# Recognition of a type III secretion system protein by a nanobody

The site on this type III secretion system protein from Enterobacterales posed a problem of mixed chemistry. Its strands placed nonpolar side chains beside charged ones, so a binder had to cover hydrophobic surface without leaving buried charges unpaired. The structures and outcomes described here were all computed, and none was verified in the laboratory.

Target sequence: MDMDLVVVRNLQLFFRFAELPYTEVKPCMEWRIGQRAVFVEVHQQRILLTTGRLNPQANLEELRTLQQRWRLERFYGIPQRIYLLSTGIMVSCSPHTASGAEFWYQIYKQQYALLKTLEGEWS

Starting nanobody: QVQLVESGGALVQPGGSLRLSCAASGFTVSRYSTRWYRQAPGKEREWVAGMYTIFGKTSYEDSVKGRFTISRDDARNTVYLQMNSLKPEDTAVYYCNVQLGGEYWGQGTQVTVSS

Predicted structure:
């Protein structure tokens, strides 16, 4: 597996920024921290970043609510896919190729902030 | 107590197939991600495949895509790696792995692909 060393280093920095438990950098990485889940996927040196709010009782009304609330500018121009799984609701995107750890962290914060609006106001 | 026991490793000819099993105890495979790794002689251990249960995804290392399939049997609490079109470079000890706060490994099972 020939992942670019720049991507590896940015992933390691992202883990530190996001306070994610250490893991060996791999093409797919998954974390569960309470009701928050994070999935990072690497394909051809580009990442797919997904943050989830775990709730088996999540429903389509909540999904539609989040789809109406998200704003492109709050994600720095990176479109978000918002979808429902049996485990909860996910917010996912692929940041542009030239991006790095700090940018990924800013997006990650907004992904989870959006998910948390189901519990209160988005701040 | 978390335990992982790999089995199914064997000597096979190139082009053959094997099915590896990872029997789990102390946790349920339906709730936690499991991964397969391999280590060839003189090489570093490498990730082969993962089943990421929370996100409903599977993923494979490029050299095994289309040949290997990870799956699970929740009733038997077992994860499988179906290996088809085996090549000599697939020769390695195969390990399964789970992360539950700490990382847990099985003992490994030897796969040898040789004519």

Residues are numbered sequentially along each chain, not by an antibody scheme. The nanobody's CDR2 loop supplied most of the starting interface, with additions from CDR1 and framework Trp47. CDR1 also put Arg31 and Arg35 near like charges, the target's Arg32 and Lys26 respectively. Each variant was made from, and compared with, the best design so far, called the template.

1. Y52D + F55A ranked far worse, with no reliable pose. In the template's CDR2, Tyr52 hydrogen-bonded to the backbone of target Cys28 and lay against Cys28, Glu30 and Phe39. Binder Phe55 covered target Glu30, Ala37, Val38, Phe39, Thr50 and Met90. Removing both rings probably sacrificed much buried surface, and the aspartate may have been repelled by Glu30.

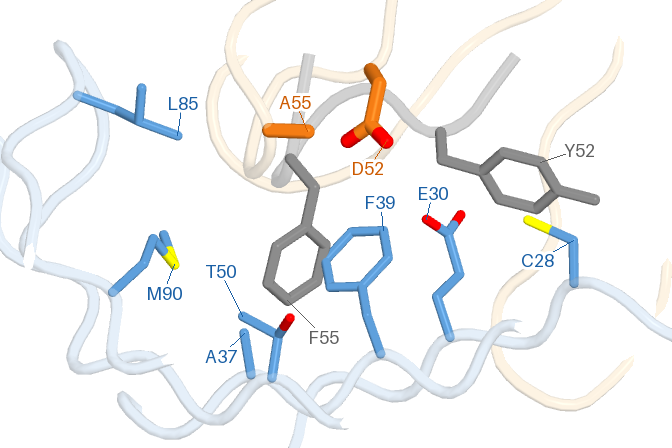
Y52D + F55A near target Cys28, Glu30, Phe39 and Met90, with old side chains gray, new ones orange and target residues blue. Here and below, any dashes link polar atoms that lie close in one sampled model; only those that persist from model to model count as bonds in the text.

2. T53N + F55P was predicted to be severely damaging and left the binding mode uncertain. Binder Thr53 had only grazed target Glu30, so suspicion fell on the proline, which lacked the reach of Phe55 and could distort CDR2. The two effects were not separated.

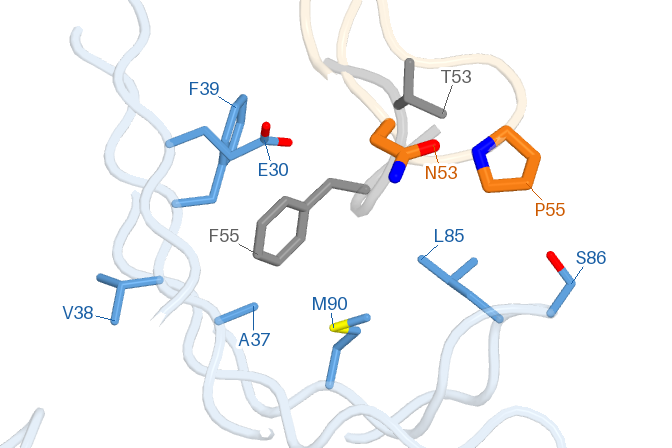
T53N + F55P laid onto the earlier pose, near target Glu30, Ala37, Phe39 and Met90.

3. With I54Y, the modelled interaction got weaker. Ile54 of CDR2 had rested against target Glu30, Arg32 and Leu54, its backbone hydrogen-bonded to Thr87. Tyrosine lost only the Glu30 contact and added a hydrogen bond to Arg32. The new bond apparently did not compensate for a poorer fit.

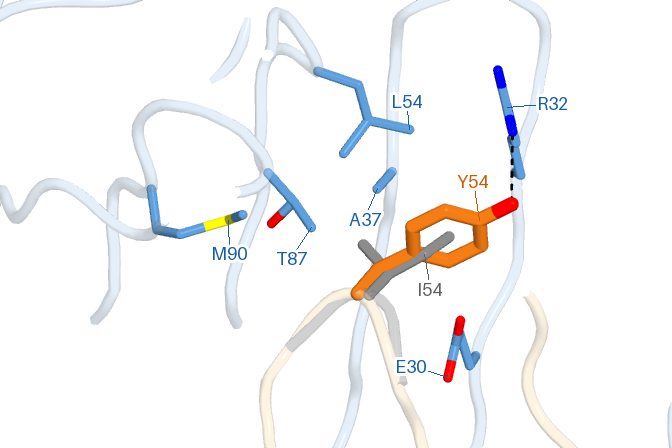
I54Y beside target Glu30, Arg32, Leu54 and Thr87.

4. Predicted affinity was much lower for S33A + F55G, which could not be placed reliably. Alanine removed the CDR1 hydroxyl that bonded to target Glu30, while glycine removed the ring over the nonpolar patch. Either loss could have been responsible.

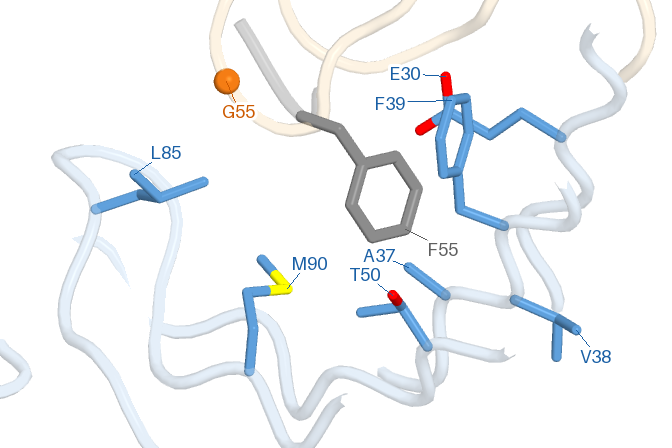
F55G beside target Ala37, Val38, Phe39 and Met90.

5. S33G + I54R ranked much worse and gave no dependable complex. The hydrogen bond from binder Ser33 to target Glu30 was again forfeited. Arginine also put a positive charge where isoleucine had touched target Arg32 and Leu54, plausibly a poor match for both.

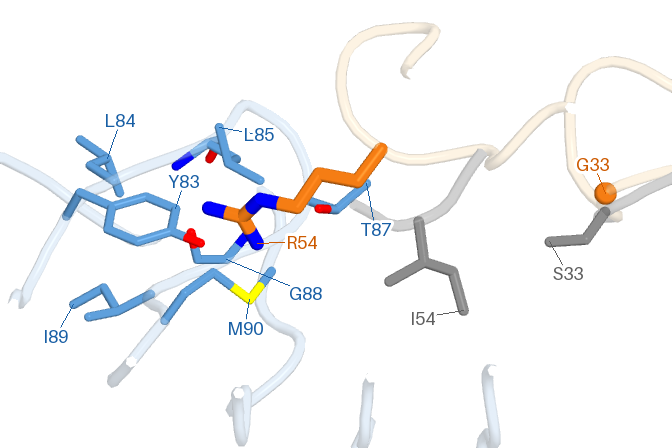
S33G + I54R laid onto the earlier pose, near target Leu85, Thr87 and Met90.

6. The modelled interaction became far weaker with Y52N + T53A, and the pose was unresolved. Since binder Thr53 made little contact, the likelier cause was the loss of Tyr52. Asparagine can form hydrogen bonds but is too short to replace a ring spanning target Cys28, Glu30 and Phe39.

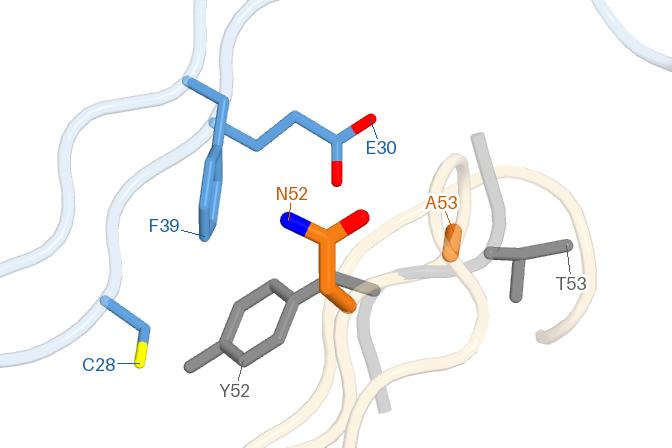
Y52N + T53A near target Cys28, Glu30 and Phe39.

7. T53S was predicted to be tolerated, ranking about level with the template. Serine brushed target Glu30 as threonine had, suggesting that the methyl group mattered little. The backbone of binder Phe55 gained a hydrogen bond to Glu30 without evident benefit, and Thr53 was kept.

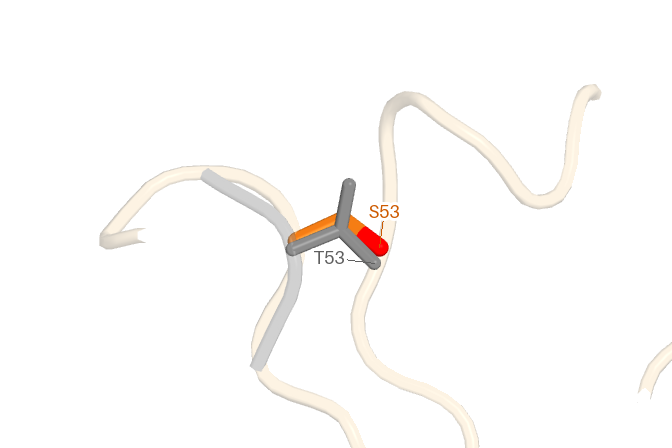
T53S, with no target residue close enough to draw.

8. For K57M + Q99L, predicted affinity fell sharply and no trustworthy pose emerged. Lys57 of CDR2 had lain along target Phe39 and formed a salt bridge with Glu41, whereas Gln99 of CDR3 scarcely reached target Thr23. Methionine offered a similar chain without the charge, making the lost ion pair a plausible but unproven cause.

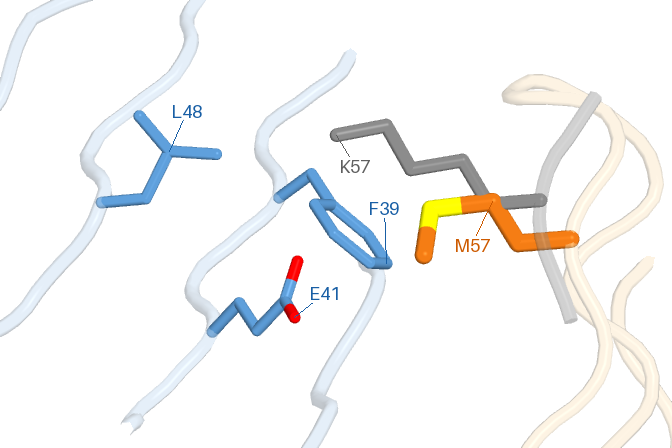
K57M beside target Phe39, Glu41 and Leu48.

9. I54R + F55L ranked far below the template, with no settled pose. Leucine kept binder position 55 hydrophobic but lacked the broad, flat face of phenylalanine. The accompanying arginine, potentially repelled by target Arg32, prevented assigning the loss to either substitution.

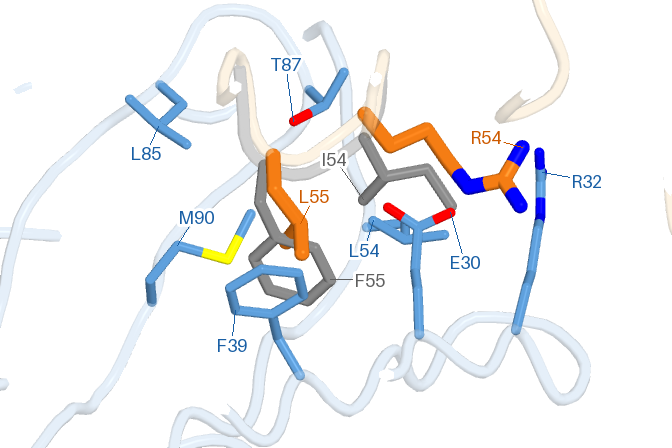
I54R + F55L laid onto the earlier pose, near target Arg32, Phe39, Leu54 and Met90.

10. S33N + S59Y was predicted to be highly damaging, leaving the complex ill defined. Both substitutions enlarged small binder residues that met the target directly, Ser33 at Glu30 and Ser59 of CDR2 at Cys28. Crowding at either position could explain the result.

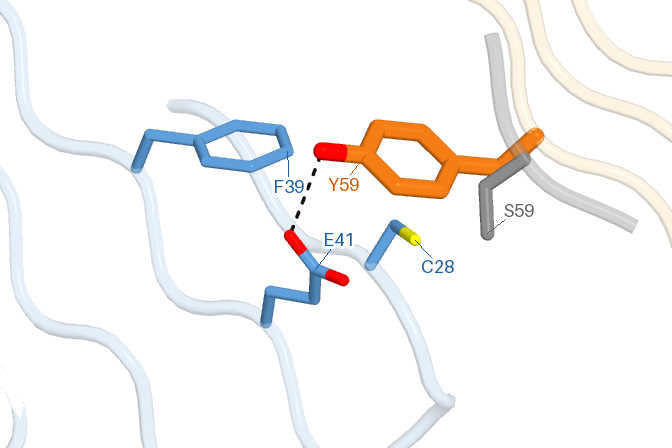
S59Y beside target Cys28, Phe39 and Glu41.

11. F55V + K57Y greatly weakened the modelled interaction and yielded no credible pose. Both original binder residues had contacted target Phe39. Valine was probably too short to cover the surrounding patch, and tyrosine could not form the salt bridge to target Glu41.

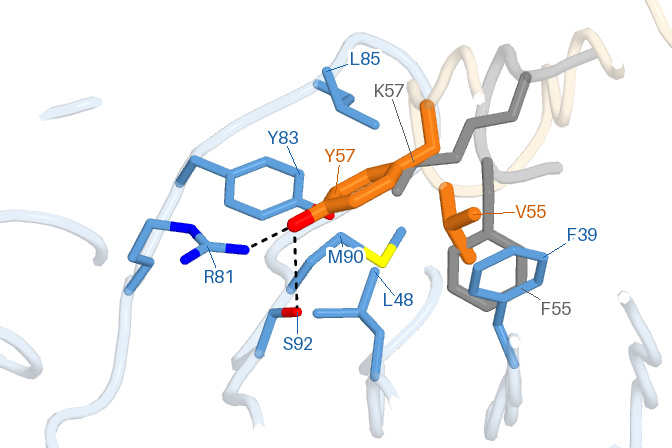
F55V + K57Y near target Phe39, Leu48, Tyr83 and Met90.

12. K57R left predicted affinity essentially unchanged. Arginine preserved both the contact with target Phe39 and the salt bridge to Glu41. Elsewhere, binder Glu103 paired with target Lys26, while binder Trp47, Ile54 and Ser59 lost contact with Lys26, Glu30 and Cys28 respectively. The template stood.

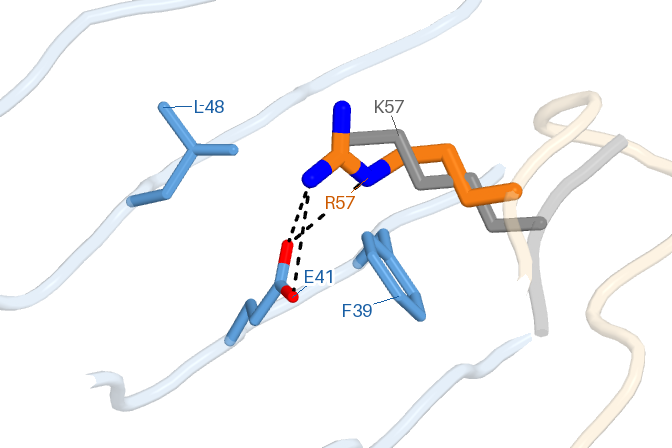
K57R beside target Phe39, Glu41 and Leu48.

13. Q99G was predicted to be advantageous and became the new template. Glycine made no persistent contact, even losing the glutamine's slight touch on target Thr23, so the benefit appeared indirect. Binder Arg35 now formed a salt bridge with target Glu30, and Leu100 settled against Glu30 and Arg32. Binder Ile54 and Phe55 withdrew from Glu30, and Trp47 from Lys26. Extra room or backbone freedom in CDR3 may have permitted this rearrangement.

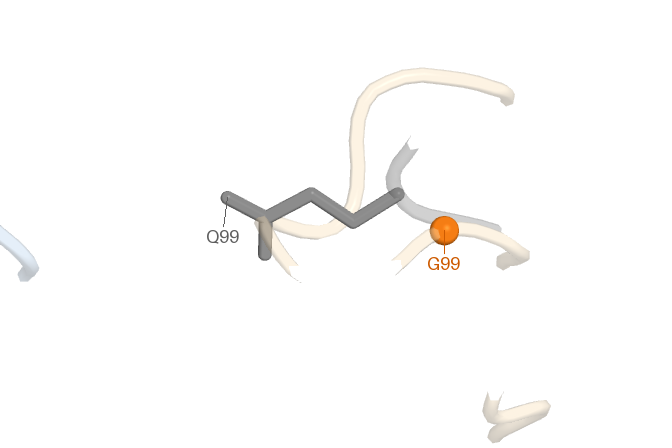
Q99G with the old binder laid onto the new pose, and no target residue close enough to draw.

14. Y32H + K57R ranked better, and both were carried forward. Neither residue at CDR1 position 32 engaged the target steadily. Arg57 kept the Phe39 contact and Glu41 salt bridge, but its packing shifted from Glu41 to Leu48. Binder Ser59 gained a hydrogen bond to Glu41, while Ile54 and Leu100 lost contact with target Arg32. K57R alone had been neutral on the earlier template, so the source of the gain remained unclear.

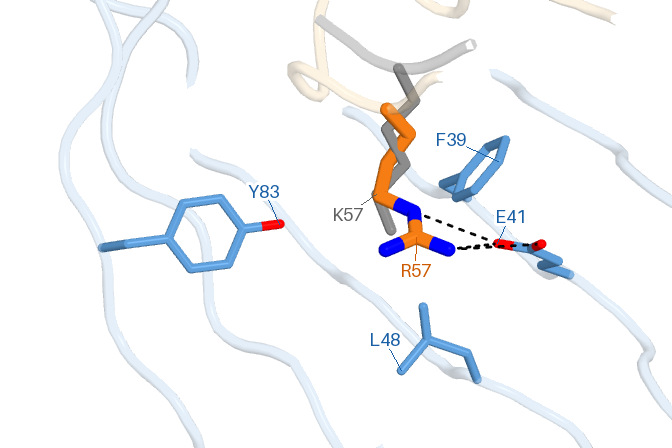
K57R beside target Phe39, Glu41, Leu48 and Tyr83.

15. Predicted affinity was lower with L100T + G101A. In CDR3, Leu100 had leaned on target Glu30 and Gly101 had skimmed Lys26, but neither replacement held a lasting contact. Threonine may have been too short and polar, or alanine may have constrained the loop.

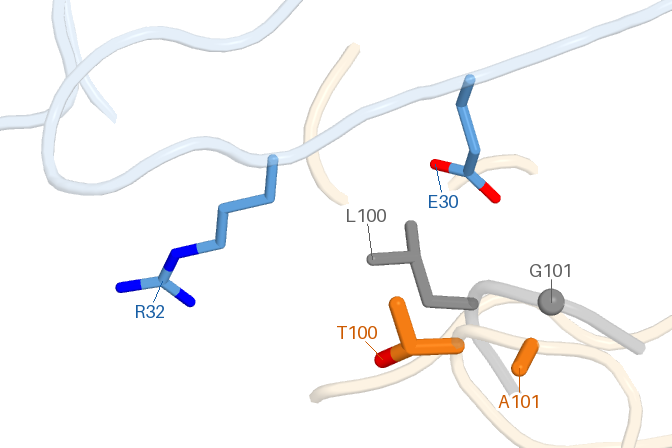
L100T + G101A near target Glu30 and Arg32.

16. L100I ranked about the same and was not adopted. Isoleucine extended the contact from target Glu30 to Trp31 and Arg32. Either large aliphatic residue seemed adequate, and the wider contact brought no clear predicted gain.

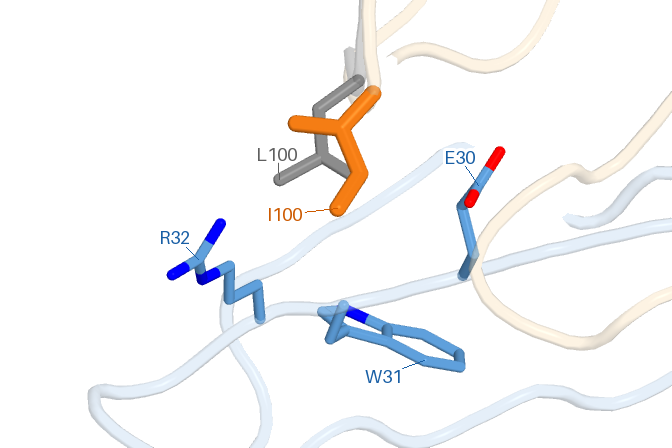
L100I beside target Glu30, Trp31 and Arg32.

17. With I54F + F55L, the modelled interaction was far weaker and the pose unreliable. Binder Ile54 now contributed chiefly a backbone hydrogen bond to target Thr87, while Phe55 covered the patch from Ala37 to Met90. Moving the ring one position preserved overall hydrophobicity, which suggested that shape and placement mattered.

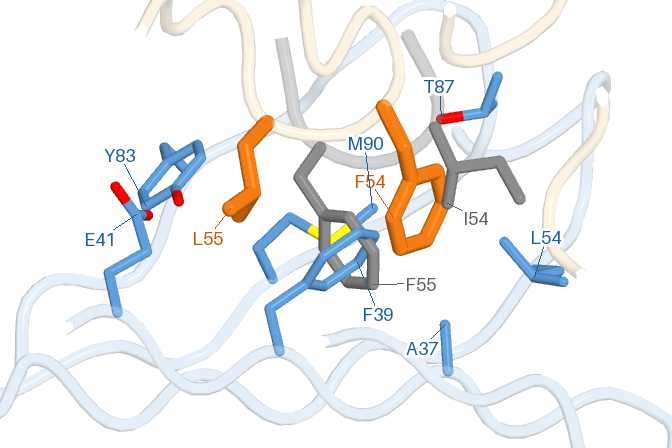
I54F + F55L near target Ala37, Phe39, Leu54 and Met90.

18. S59G + L100I strengthened the modelled interaction and became the template. Ile100 again reached target Glu30, Trp31 and Arg32. Gly59 gave up serine's hydrogen bond to Glu41 and only grazed Cys28, and binder Lys65 lost a hydrogen bond to target His43. Binder Trp47 and Tyr52, however, gained packing against Lys26 and Glu30 respectively. Because L100I alone had been neutral on the same template, the gain implicated glycine, alone or with isoleucine, perhaps by allowing closer seating.

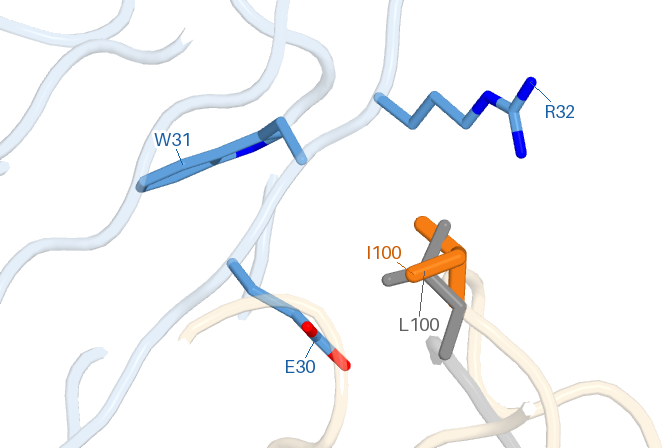
L100I beside target Glu30, Trp31 and Arg32.

19. F55Y was predicted to be severely damaging, with no convincing pose. The only addition was a hydroxyl on the binder ring that had covered target Ala37, Val38, Phe39, Thr50 and Met90. This largely nonpolar patch probably lacked either room or a hydrogen-bonding partner for it.

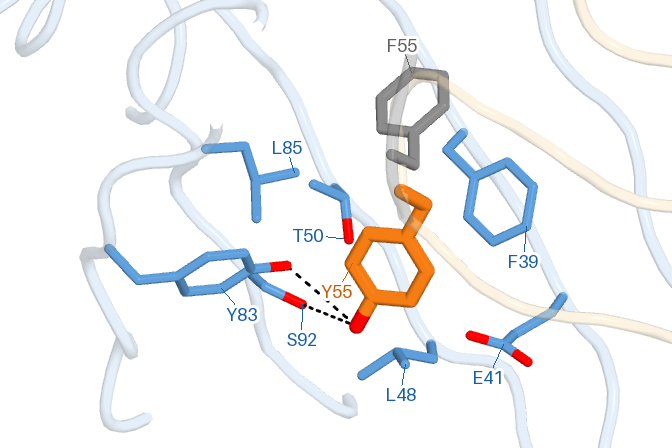
F55Y near target Phe39, Glu41, Leu48 and Thr50.

The best design was variant 18, carrying Y32H + K57R + S59G + Q99G + L100I. It ranked far better than the start, and its interface was predicted with confidence.

Final nanobody: QVQLVESGGALVQPGGSLRLSCAASGFTVSRHSTRWYRQAPGKEREWVAGMYTIFGRTGYEDSVKGRFTISRDDARNTVYLQMNSLKPEDTAVYYCNVGIGGEYWGQGTQVTVSS

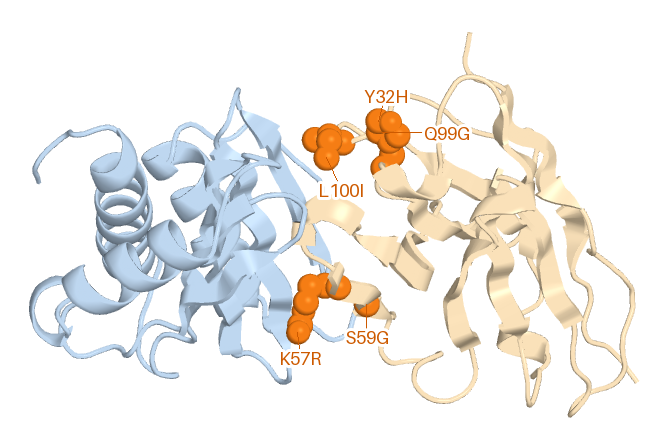
The final complex, with the target pale blue, the binder pale orange and side chains that differ from the start as orange spheres.

The predictions favored an aromatic core in CDR2, with Phe55 on the nonpolar patch around target Phe39 and Met90, and Tyr52 across Cys28, Glu30 and Phe39. Every variant altering either ranked far worse, although only F55Y did so as a single substitution. Framework Trp47 extended this surface over target Lys26, Pro27 and Cys28.

Around that core, the favored designs gave the target's carboxylates partners: binder Ser33 and Arg35 for Glu30, and lysine or arginine at 57 for Glu41. They kept Ile54, with its backbone bonded to target Thr87, and leucine or isoleucine at 100. Glycine was favored at 99 and, alongside Ile100, at 59, apparently for the fit it allowed other residues. The predictions argued against a hydroxyl on ring 55 or tyrosine at 54. Less conclusively, since these came in paired substitutions, they disfavored shrinking either core ring, replacing Ser33, putting arginine at 54, neutralizing 57, adding bulk at 59 or shortening 100.